Interviewer: The target is a bacterial DUF4367 domain-containing protein, or possibly one domain of it, with this sequence: MKSVRLFFWGLGVGLLGIGIGTISAQAEPAPLFAPILPEIREKLPQGLQMRLPATLPERPETLYPFVKANDRGLQVYLAIDAECDRPSCSVGGASVFTQTGFASWQRKLENAEAIALPNGIQGYYLKLGEGEDADHYVIWQQDGAGYVIGTDSRNTERQELVQIAASMVSEPPIR

The starting design is a 71-residue minibinder: MTIKERYLERFDEIYAKAEKDADDPDVRAAIALLRELKKMLEEEDDDDALSRLRFRPDFFLSNLGLDRYLQ

Computed backbone of the complex, before any changes:
């Protein structure tokens, strides 16, 4: 009978990569987020890693990001006015949560549509509201954290929002 | 009932129920932000402004965990 030296012998090849972690690429979020990256790093709850999209749907308005954070999570909102940091001027956002902070979104998953995201992650698509006034969200968990992105459904198609979420799953988090 | 009126009614329900948890600092901070949102919403003259280009309060309510007080 042939030897037992099949593919299992390949498992003994360790990484050559002393120092490989020092070569890791940083996440490259869309340029509009650049002004708030220091604030994200400062306010991000211990143990969480923020993810931001590398590209955004093209919009006629200039968008201005702002940060809200507490012990349970961090949210980046997109305002249509540089001087506004209120919900009334936001058109969308991205959030990361501790498991405790994610509880409200977790309860909504029973009413959400399951979708596949990269790296074997199961995500969820959810609409809140009706018709053209609805907002829609992609929701997932990754590396012990909960993530949500959302925007109005008038200006961003479902598949476009899902692709944005997929890129966030695949890219390194903000360091 | 307009969208604005529905959100104001939800905010009032949250206030009534969350007051019992007001010794939790996270609940206090969330109620304070909700009070600011309510004031801003009350100052809006047109429900269409709330529905056309602005992100609806559902994202904020869920991010703050306040929707747990709604039935």
């Amino acid at each position: 009978m042939k030897s037992v030296r099949l593919f299992f012998w390949g498992l003994g090849v360790g990484l050559l990569g002393i120092g490989i972690g020092t070569i890791s690429a940083q996440a490259e979020p869309a340029p509009l987020f650049a002004p708030i990256l220091p604030e994200i790093r400062e306010k991000l709850p211990q143990g969480l890693q923020m993810r931001l999209p590398a590209t955004l749907p093209e919009r006629p308005e200039t968008l201005y990001p702002f940060v809200k954070a507490n012990d349970r999570g961090l949210q980046v909102y997109l305002a249509i006015d540089a001087e506004c940091d209120r919900p009334s001027c936001s058109v969308g956002g991205a959030s990361v949560f501790t498991q405790t902070g994610f509880a409200s979104w977790q309860r909504k998953l029973e009413n959400a549509e399951a979708i596949a995201l990269p790296n074997g992650i199961q995500g969820y698509y959810l609409k809140l509201g009706e018709g053209e006034d609805a907002d829609h969200y992609v929701i997932w968990q990754q590396d012990g954290a909960g993530y949500v992105i959302g925007t109005d459904s008038r200006n961003t198609e479902r598949q476009e929002l899902v692709q944005i979420a997929a890129s966030m799953v695949s890219e390194p988090p903000i360091r | 009932m307009t969208i604005k009126e529905r959100y104001l009614e939800r905010f009032d329900e949250i206030y009534a129920k969350a007051e019992k948890d007001a010794d939790d600092p996270d609940v206090r901070a969330a109620i304070a932000l909700l009070r600011e949102l309510k004031k801003m919403l009350e100052e809006e003259d047109d429900d269409d402004a709330l529905s056309r280009l602005r992100f609806r309060p559902d994202f904020f309510l869920s991010n703050l965990g306040l929707d747990r007080y709604l039935q």

How does it sit on the target?

Designer: All structures and binding effects here are computed predictions, with no experimental measurement behind them. The binder leans mainly on its third helix. Its Phe59 lies against the target's Tyr77, Gly93, Trp105 and Tyr137, its Phe60 rests on Pro87, and its Asn63 hydrogen-bonds to Tyr77 and Trp105. On either side, the binder's Asp26 in helix 2 pairs with the target's Arg72, and its Asp67 in helix 4 with Arg107 and Lys108. This design is our first baseline.

Interviewer: The first trial is R56Y. How does its binding compare with the baseline's?

Designer: It is predicted to bind worse. The binder's Arg56, in helix 3, forms a salt bridge with the target's Asp135 and a hydrogen bond to the backbone of Asp133. With tyrosine there, no reliable pose emerges. A neutral, rigid ring probably suits this acidic patch less than a flexible, positive side chain does.

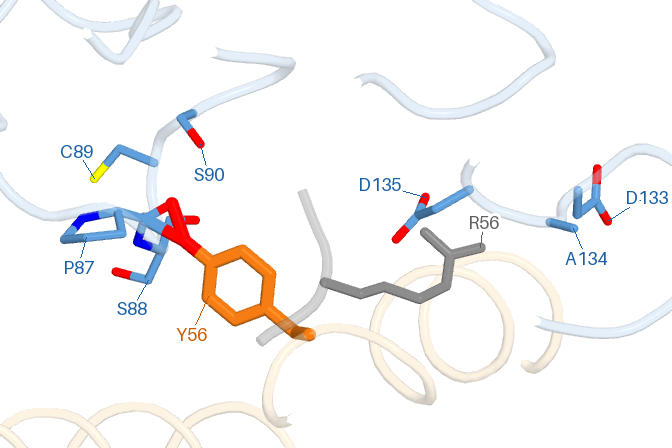
R56Y near the target's Asp133 and Asp135, with the old side chain gray, the new one orange and target residues blue. Each close-up shows one of several predicted models, with close polar atoms joined by dashes; the description keeps to bonds found in a majority of the models.

Interviewer: Before I order D48A+S62Y, does it hurt binding?

Designer: No, the prediction is essentially neutral, so the baseline stays. Both substitutions are in helix 3, where position 48 has no lasting target contact either way. Like the serine, the binder's Tyr62 touches the target's Trp105 and hydrogen-bonds to Lys108, and it also packs against Lys108 and Leu128. Elsewhere, the binder's Leu37 meets the target's Ser88, while its Asp67 loses the salt bridge to Lys108. There seems to be room for a ring, but no net reward.

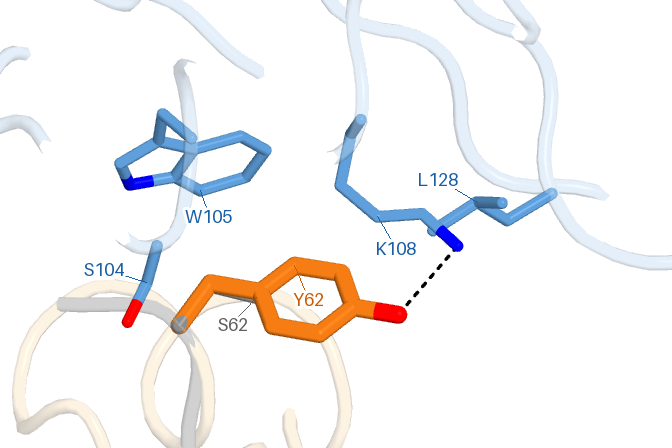
S62Y with the target's Trp105, Lys108 and Leu128.

Interviewer: Would D67Q be a stronger or a weaker candidate?

Designer: Much weaker, the prediction suggests. The binder's Asp67 hydrogen-bonds to Ser104 and pairs with Arg107 and Lys108, all on a target helix. Glutamine is longer and uncharged, and the variant has no dependable pose. I infer that this basic patch favors a negative partner.

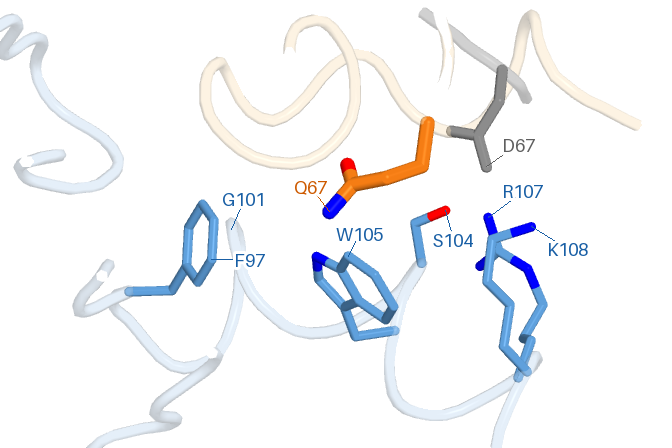
D67Q with the target's Ser104, Arg107 and Lys108.

Interviewer: Does Y7V make the binder stickier?

Designer: No, it is modelled as about equally sticky, and we keep tyrosine. Position 7, in the binder's first helix, makes no persistent target contact with either residue. Again the binder's Leu37 reaches Ser88 and its Asp67 lets go of Lys108, so that particular salt bridge may be dispensable.

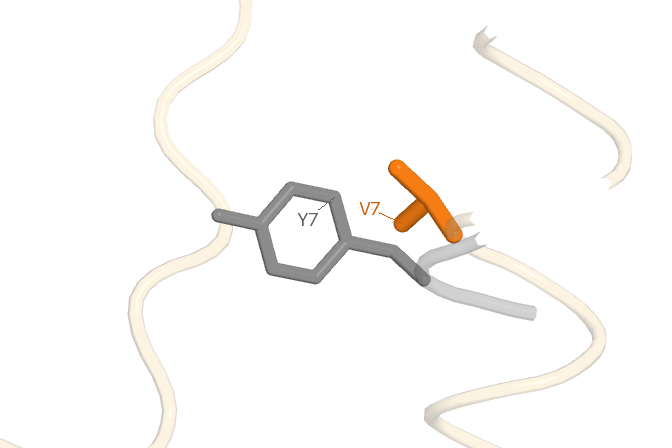
Y7V, with the old binder laid onto the new pose and no target residue near enough to draw.

Interviewer: Would you expect L33N+R54I to destabilise the complex?

Designer: No, I expect it to be greatly stabilised, and this becomes the baseline. In helix 2, the binder's Leu33 has no steady contact, whereas Asn33 packs on the target's Pro87 and Ser88 and hydrogen-bonds to the Ser88 backbone. In helix 3, Arg54 grazes the target's Ser88, Cys89 and Ser90, while Ile54 makes no regular contact.

The binder's Glu36 and Leu37 also engage Ser88, and its Arg56 leaves Asp135 to bond with the Ser88 backbone. The Asp67 bridge to Lys108 drops out. The polar network around Ser88 plausibly explains the gain, but I cannot divide the credit between the substitutions.

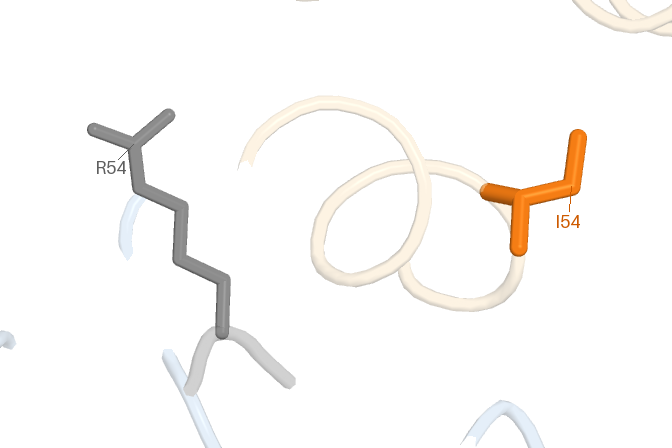
R54I, with the old binder superposed on the new pose and no target residue close enough to show.

Interviewer: Does the F60L variant hold on more tightly?

Designer: Seemingly not; its predicted grip loosens sharply. In this baseline the binder's Phe60, in helix 3, packs against the target's Tyr77 and Pro87. With leucine, the binder cannot be placed with confidence. Flat aromatic faces pack well against proline and tyrosine, and a smaller, branched side chain probably cannot span that gap.

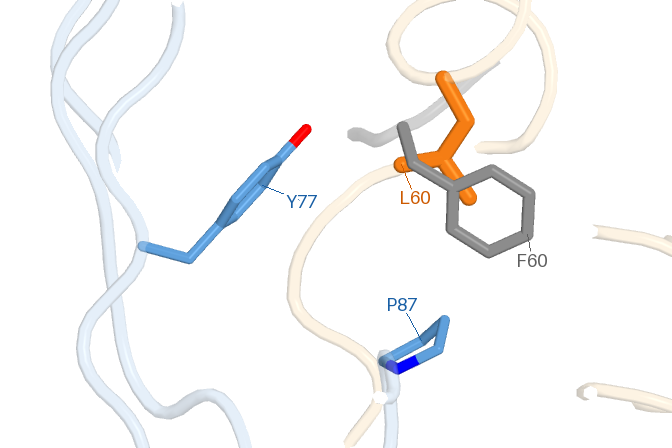
F60L with the target's Tyr77 and Pro87.

Interviewer: Following G65A, how does binding compare with the baseline?

Designer: It is computed to be far worse. The binder's Gly65, in the loop between helices 3 and 4, only brushes the target's Ser104, and the alanine variant has no convincing pose. So light a contact does not explain the loss. Glycine allows backbone angles that alanine disfavors, and this turn may need them to position the binder's Asp67.

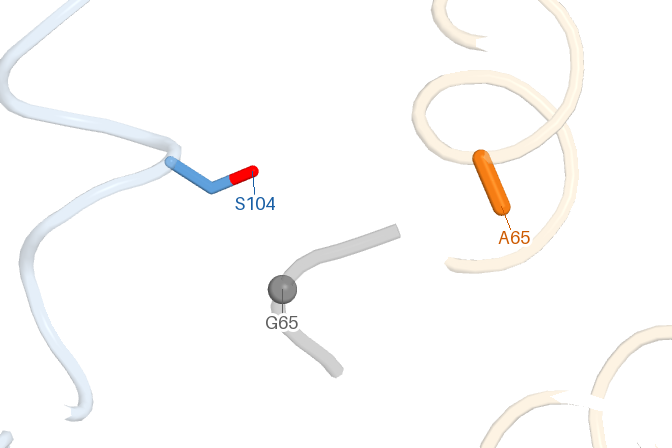
G65A near the target's Ser104, with the variant laid onto the earlier pose.

Interviewer: Suppose I put F59K+D67E on the order sheet. Does binding suffer?

Designer: Yes, severely, in the prediction. The binder's Phe59 normally nestles among the target's Tyr77, Gly92, Gly93, Trp105 and Tyr137, while its Asp67 holds Ser104 and Arg107. No trustworthy pose remains. Lysine would bring a charge into an aromatic pocket, and glutamate keeps the acid but lengthens its reach. Either could contribute, so this does not show how glutamate would fare alone.

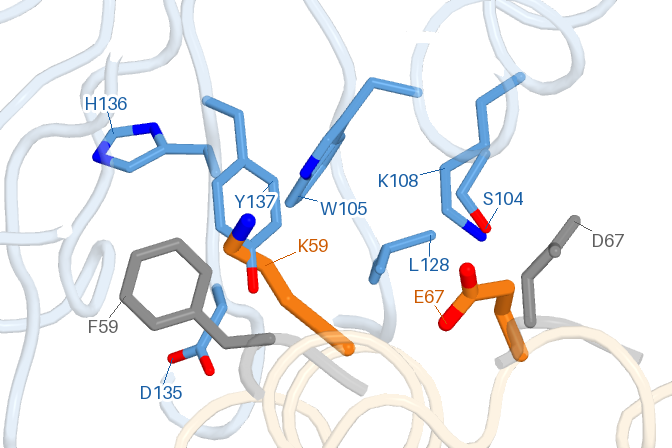
F59K+D67E laid onto the earlier pose, with target residues including Ser104, Trp105, Lys108 and Tyr137.

Interviewer: Is N33H+L70E a stronger or a weaker candidate?

Designer: Far weaker, going by the model. The binder's His33 merely skims the target's Lys68 and Pro87, losing asparagine's bond to Ser88. In helix 4, Leu70 lightly touches the target's Lys108, and Glu70 finds no steady partner. The pose shifts, and the binder's Glu36 and Arg56 also release Ser88. New contacts, including the binder's Arg52 on the target's Ile80, do not compensate. Histidine may be too bulky for the Ser88 network, though L70E could share the blame.

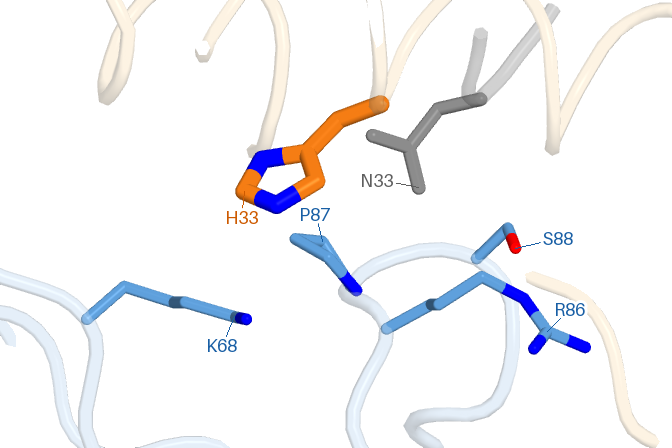
N33H with the target's Lys68, Arg86, Pro87 and Ser88.

Interviewer: Is the binder stickier with F59L+N63K?

Designer: No, it is predicted to be less sticky. In the baseline, the binder's Phe59 fills the aromatic pocket, and its Asn63 packs on the target's Gln75 and Phe97 while hydrogen-bonding to Tyr77, Ser95 and Trp105. The variant adopts a different pose, where neither new residue keeps a stable contact. Leucine lacks the broad ring, and lysine cannot both donate and accept hydrogen bonds as an amide does. Both are plausible causes.

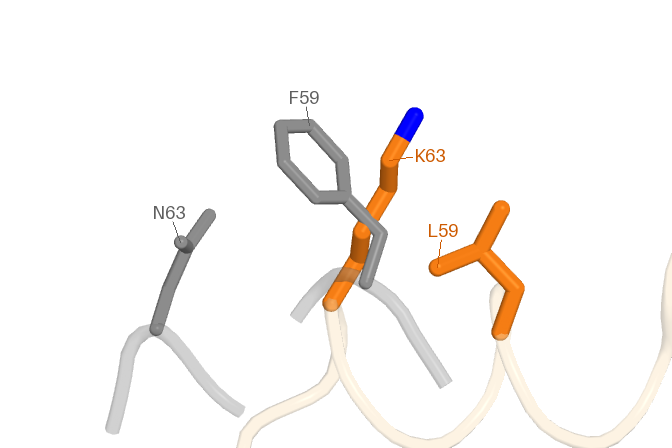
F59L+N63K, with the old binder laid onto the new pose and no target residue within drawing range.

Interviewer: Would A29E destabilise the complex?

Designer: No, the complex is likely stabilised in the prediction, and we carry Glu29 forward. The binder's Ala29, in helix 2, has no regular target contact, while glutamate just reaches the target's Lys68. The touch is light, but attraction between opposite charges could account for the benefit.

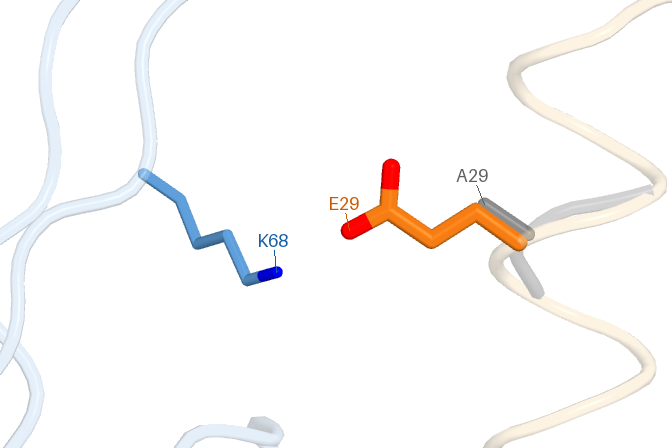
A29E with the target's Lys68.

Interviewer: Does D26A+F60L grip the target more tightly?

Designer: Seemingly not; the modelled grip is much looser. The substitutions remove the acid that pairs with the target's Arg72 and the ring that packs on Tyr77 and Pro87, and the pose becomes uncertain. F60L alone causes a large loss on the previous baseline, so this says little about the binder's Asp26.

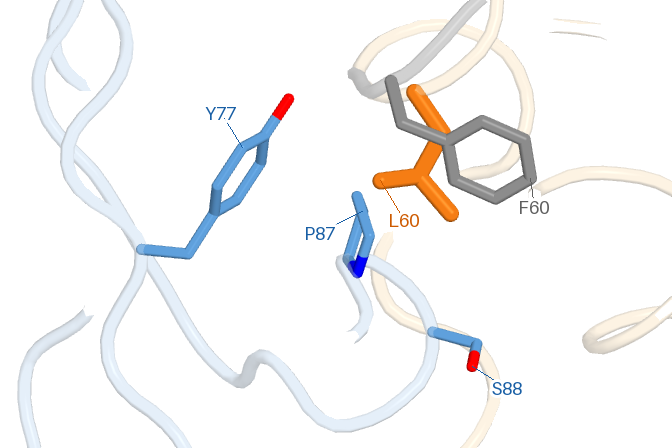
F60L with the target's Tyr77, Pro87 and Ser88.

Interviewer: How does D48A on its own compare with the baseline?

Designer: It is predicted to bind comparably, so aspartate stays. In the current pose the binder's Asp48 forms a salt bridge with the target's Arg154 but also sits near the negative Asp133. Alanine hardly touches either. Losing an attraction and a repulsion together may roughly cancel out.

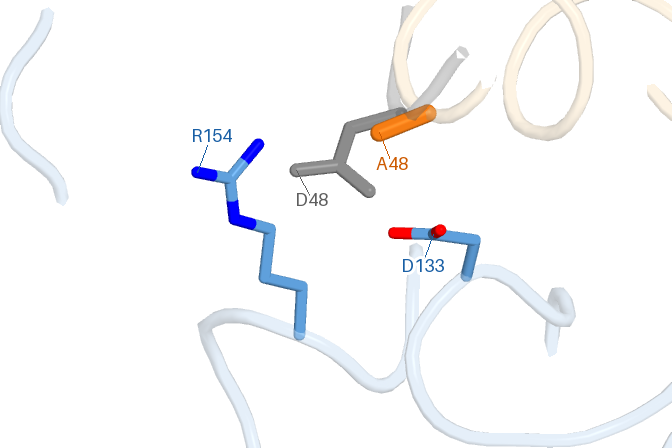
D48A with the target's Asp133 and Arg154.

Interviewer: Before I order L64M, does it hurt binding?

Designer: No, it is predicted to help, and it joins the baseline. The binder's Leu64, at the end of helix 3, brushes the target's Asn70 and Arg72, and methionine brushes only Arg72. The contacts do not explain the gain, although a flexible, unbranched side chain might settle more easily here.

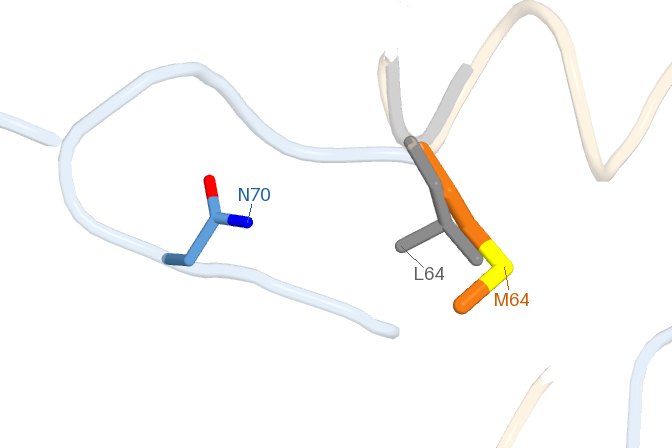
L64M with the target's Asn70.

Interviewer: Would I3K+I54G make a stronger or a weaker candidate?

Designer: A much weaker one, by prediction. Neither of the binder's isoleucines has a steady target contact. Lys3, in helix 1, gains a salt bridge to the target's Asp133, and Gly54 grazes Ser88, Ser90 and Val91. The pose shifts: the binder's Arg56 returns to Asp135, while its Asn33 and Glu36 lose their bonds to Ser88. Glycine may loosen helix 3, or lysine may pull the binder aside; the trial cannot separate them.

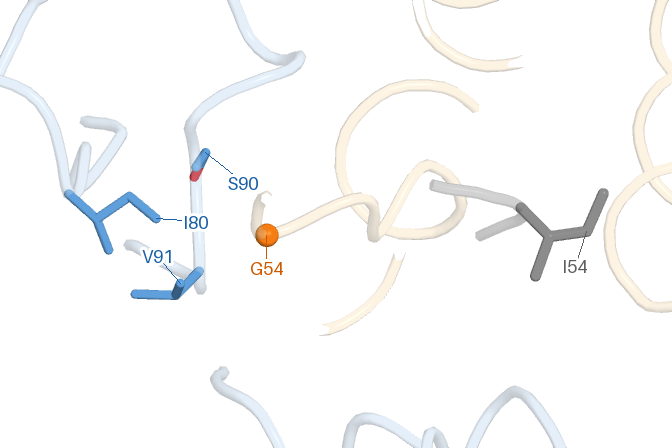
I54G near the target's Ile80, Ser90 and Val91, with the old binder laid onto the new pose.

Interviewer: Which design comes out best overall?

Designer: The one carrying A29E+L33N+R54I+L64M: MTIKERYLERFDEIYAKAEKDADDPDVREAIANLRELKKMLEEEDDDDALSRLIFRPDFFLSNMGLDRYLQ

It is predicted to bind far better than the start, with a confidently modelled interface. In that model, the binder's Glu29 forms a salt bridge with the target's Lys68, and its Glu36 forms one with Arg86.

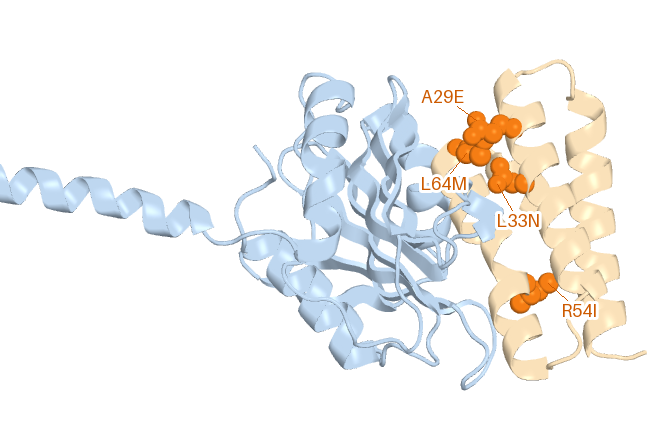
The final complex, with the target pale blue, the binder pale orange and side chains that differ from the start as orange spheres.

Interviewer: So what does this target want from a binder?

Designer: The predictions favor aromatic rings at binder positions 59 and 60, one in the pocket lined by the target's Tyr77, Trp105 and Tyr137, the other against Tyr77 and Pro87. They favor compact amides at 63 and 33, with the binder's Glu36 and Arg56 joining Asn33 around the target's Ser88. Acids at 67 and 29 suit the target's Arg107 and Lys68, and Asp26 faces Arg72, though its value is not isolated. Glycine is preferred at 65 and methionine at 64, while the changes tried at 7, 48 and 62 make little difference.

The evidence for positions 33, 54, 59 and 63 comes from paired substitutions, so it is less certain. The predictions argue most directly against leucine at 60, glutamine at 67, alanine at 65 and tyrosine at 56. They also discourage trading the Ser88 network for new salt bridges elsewhere.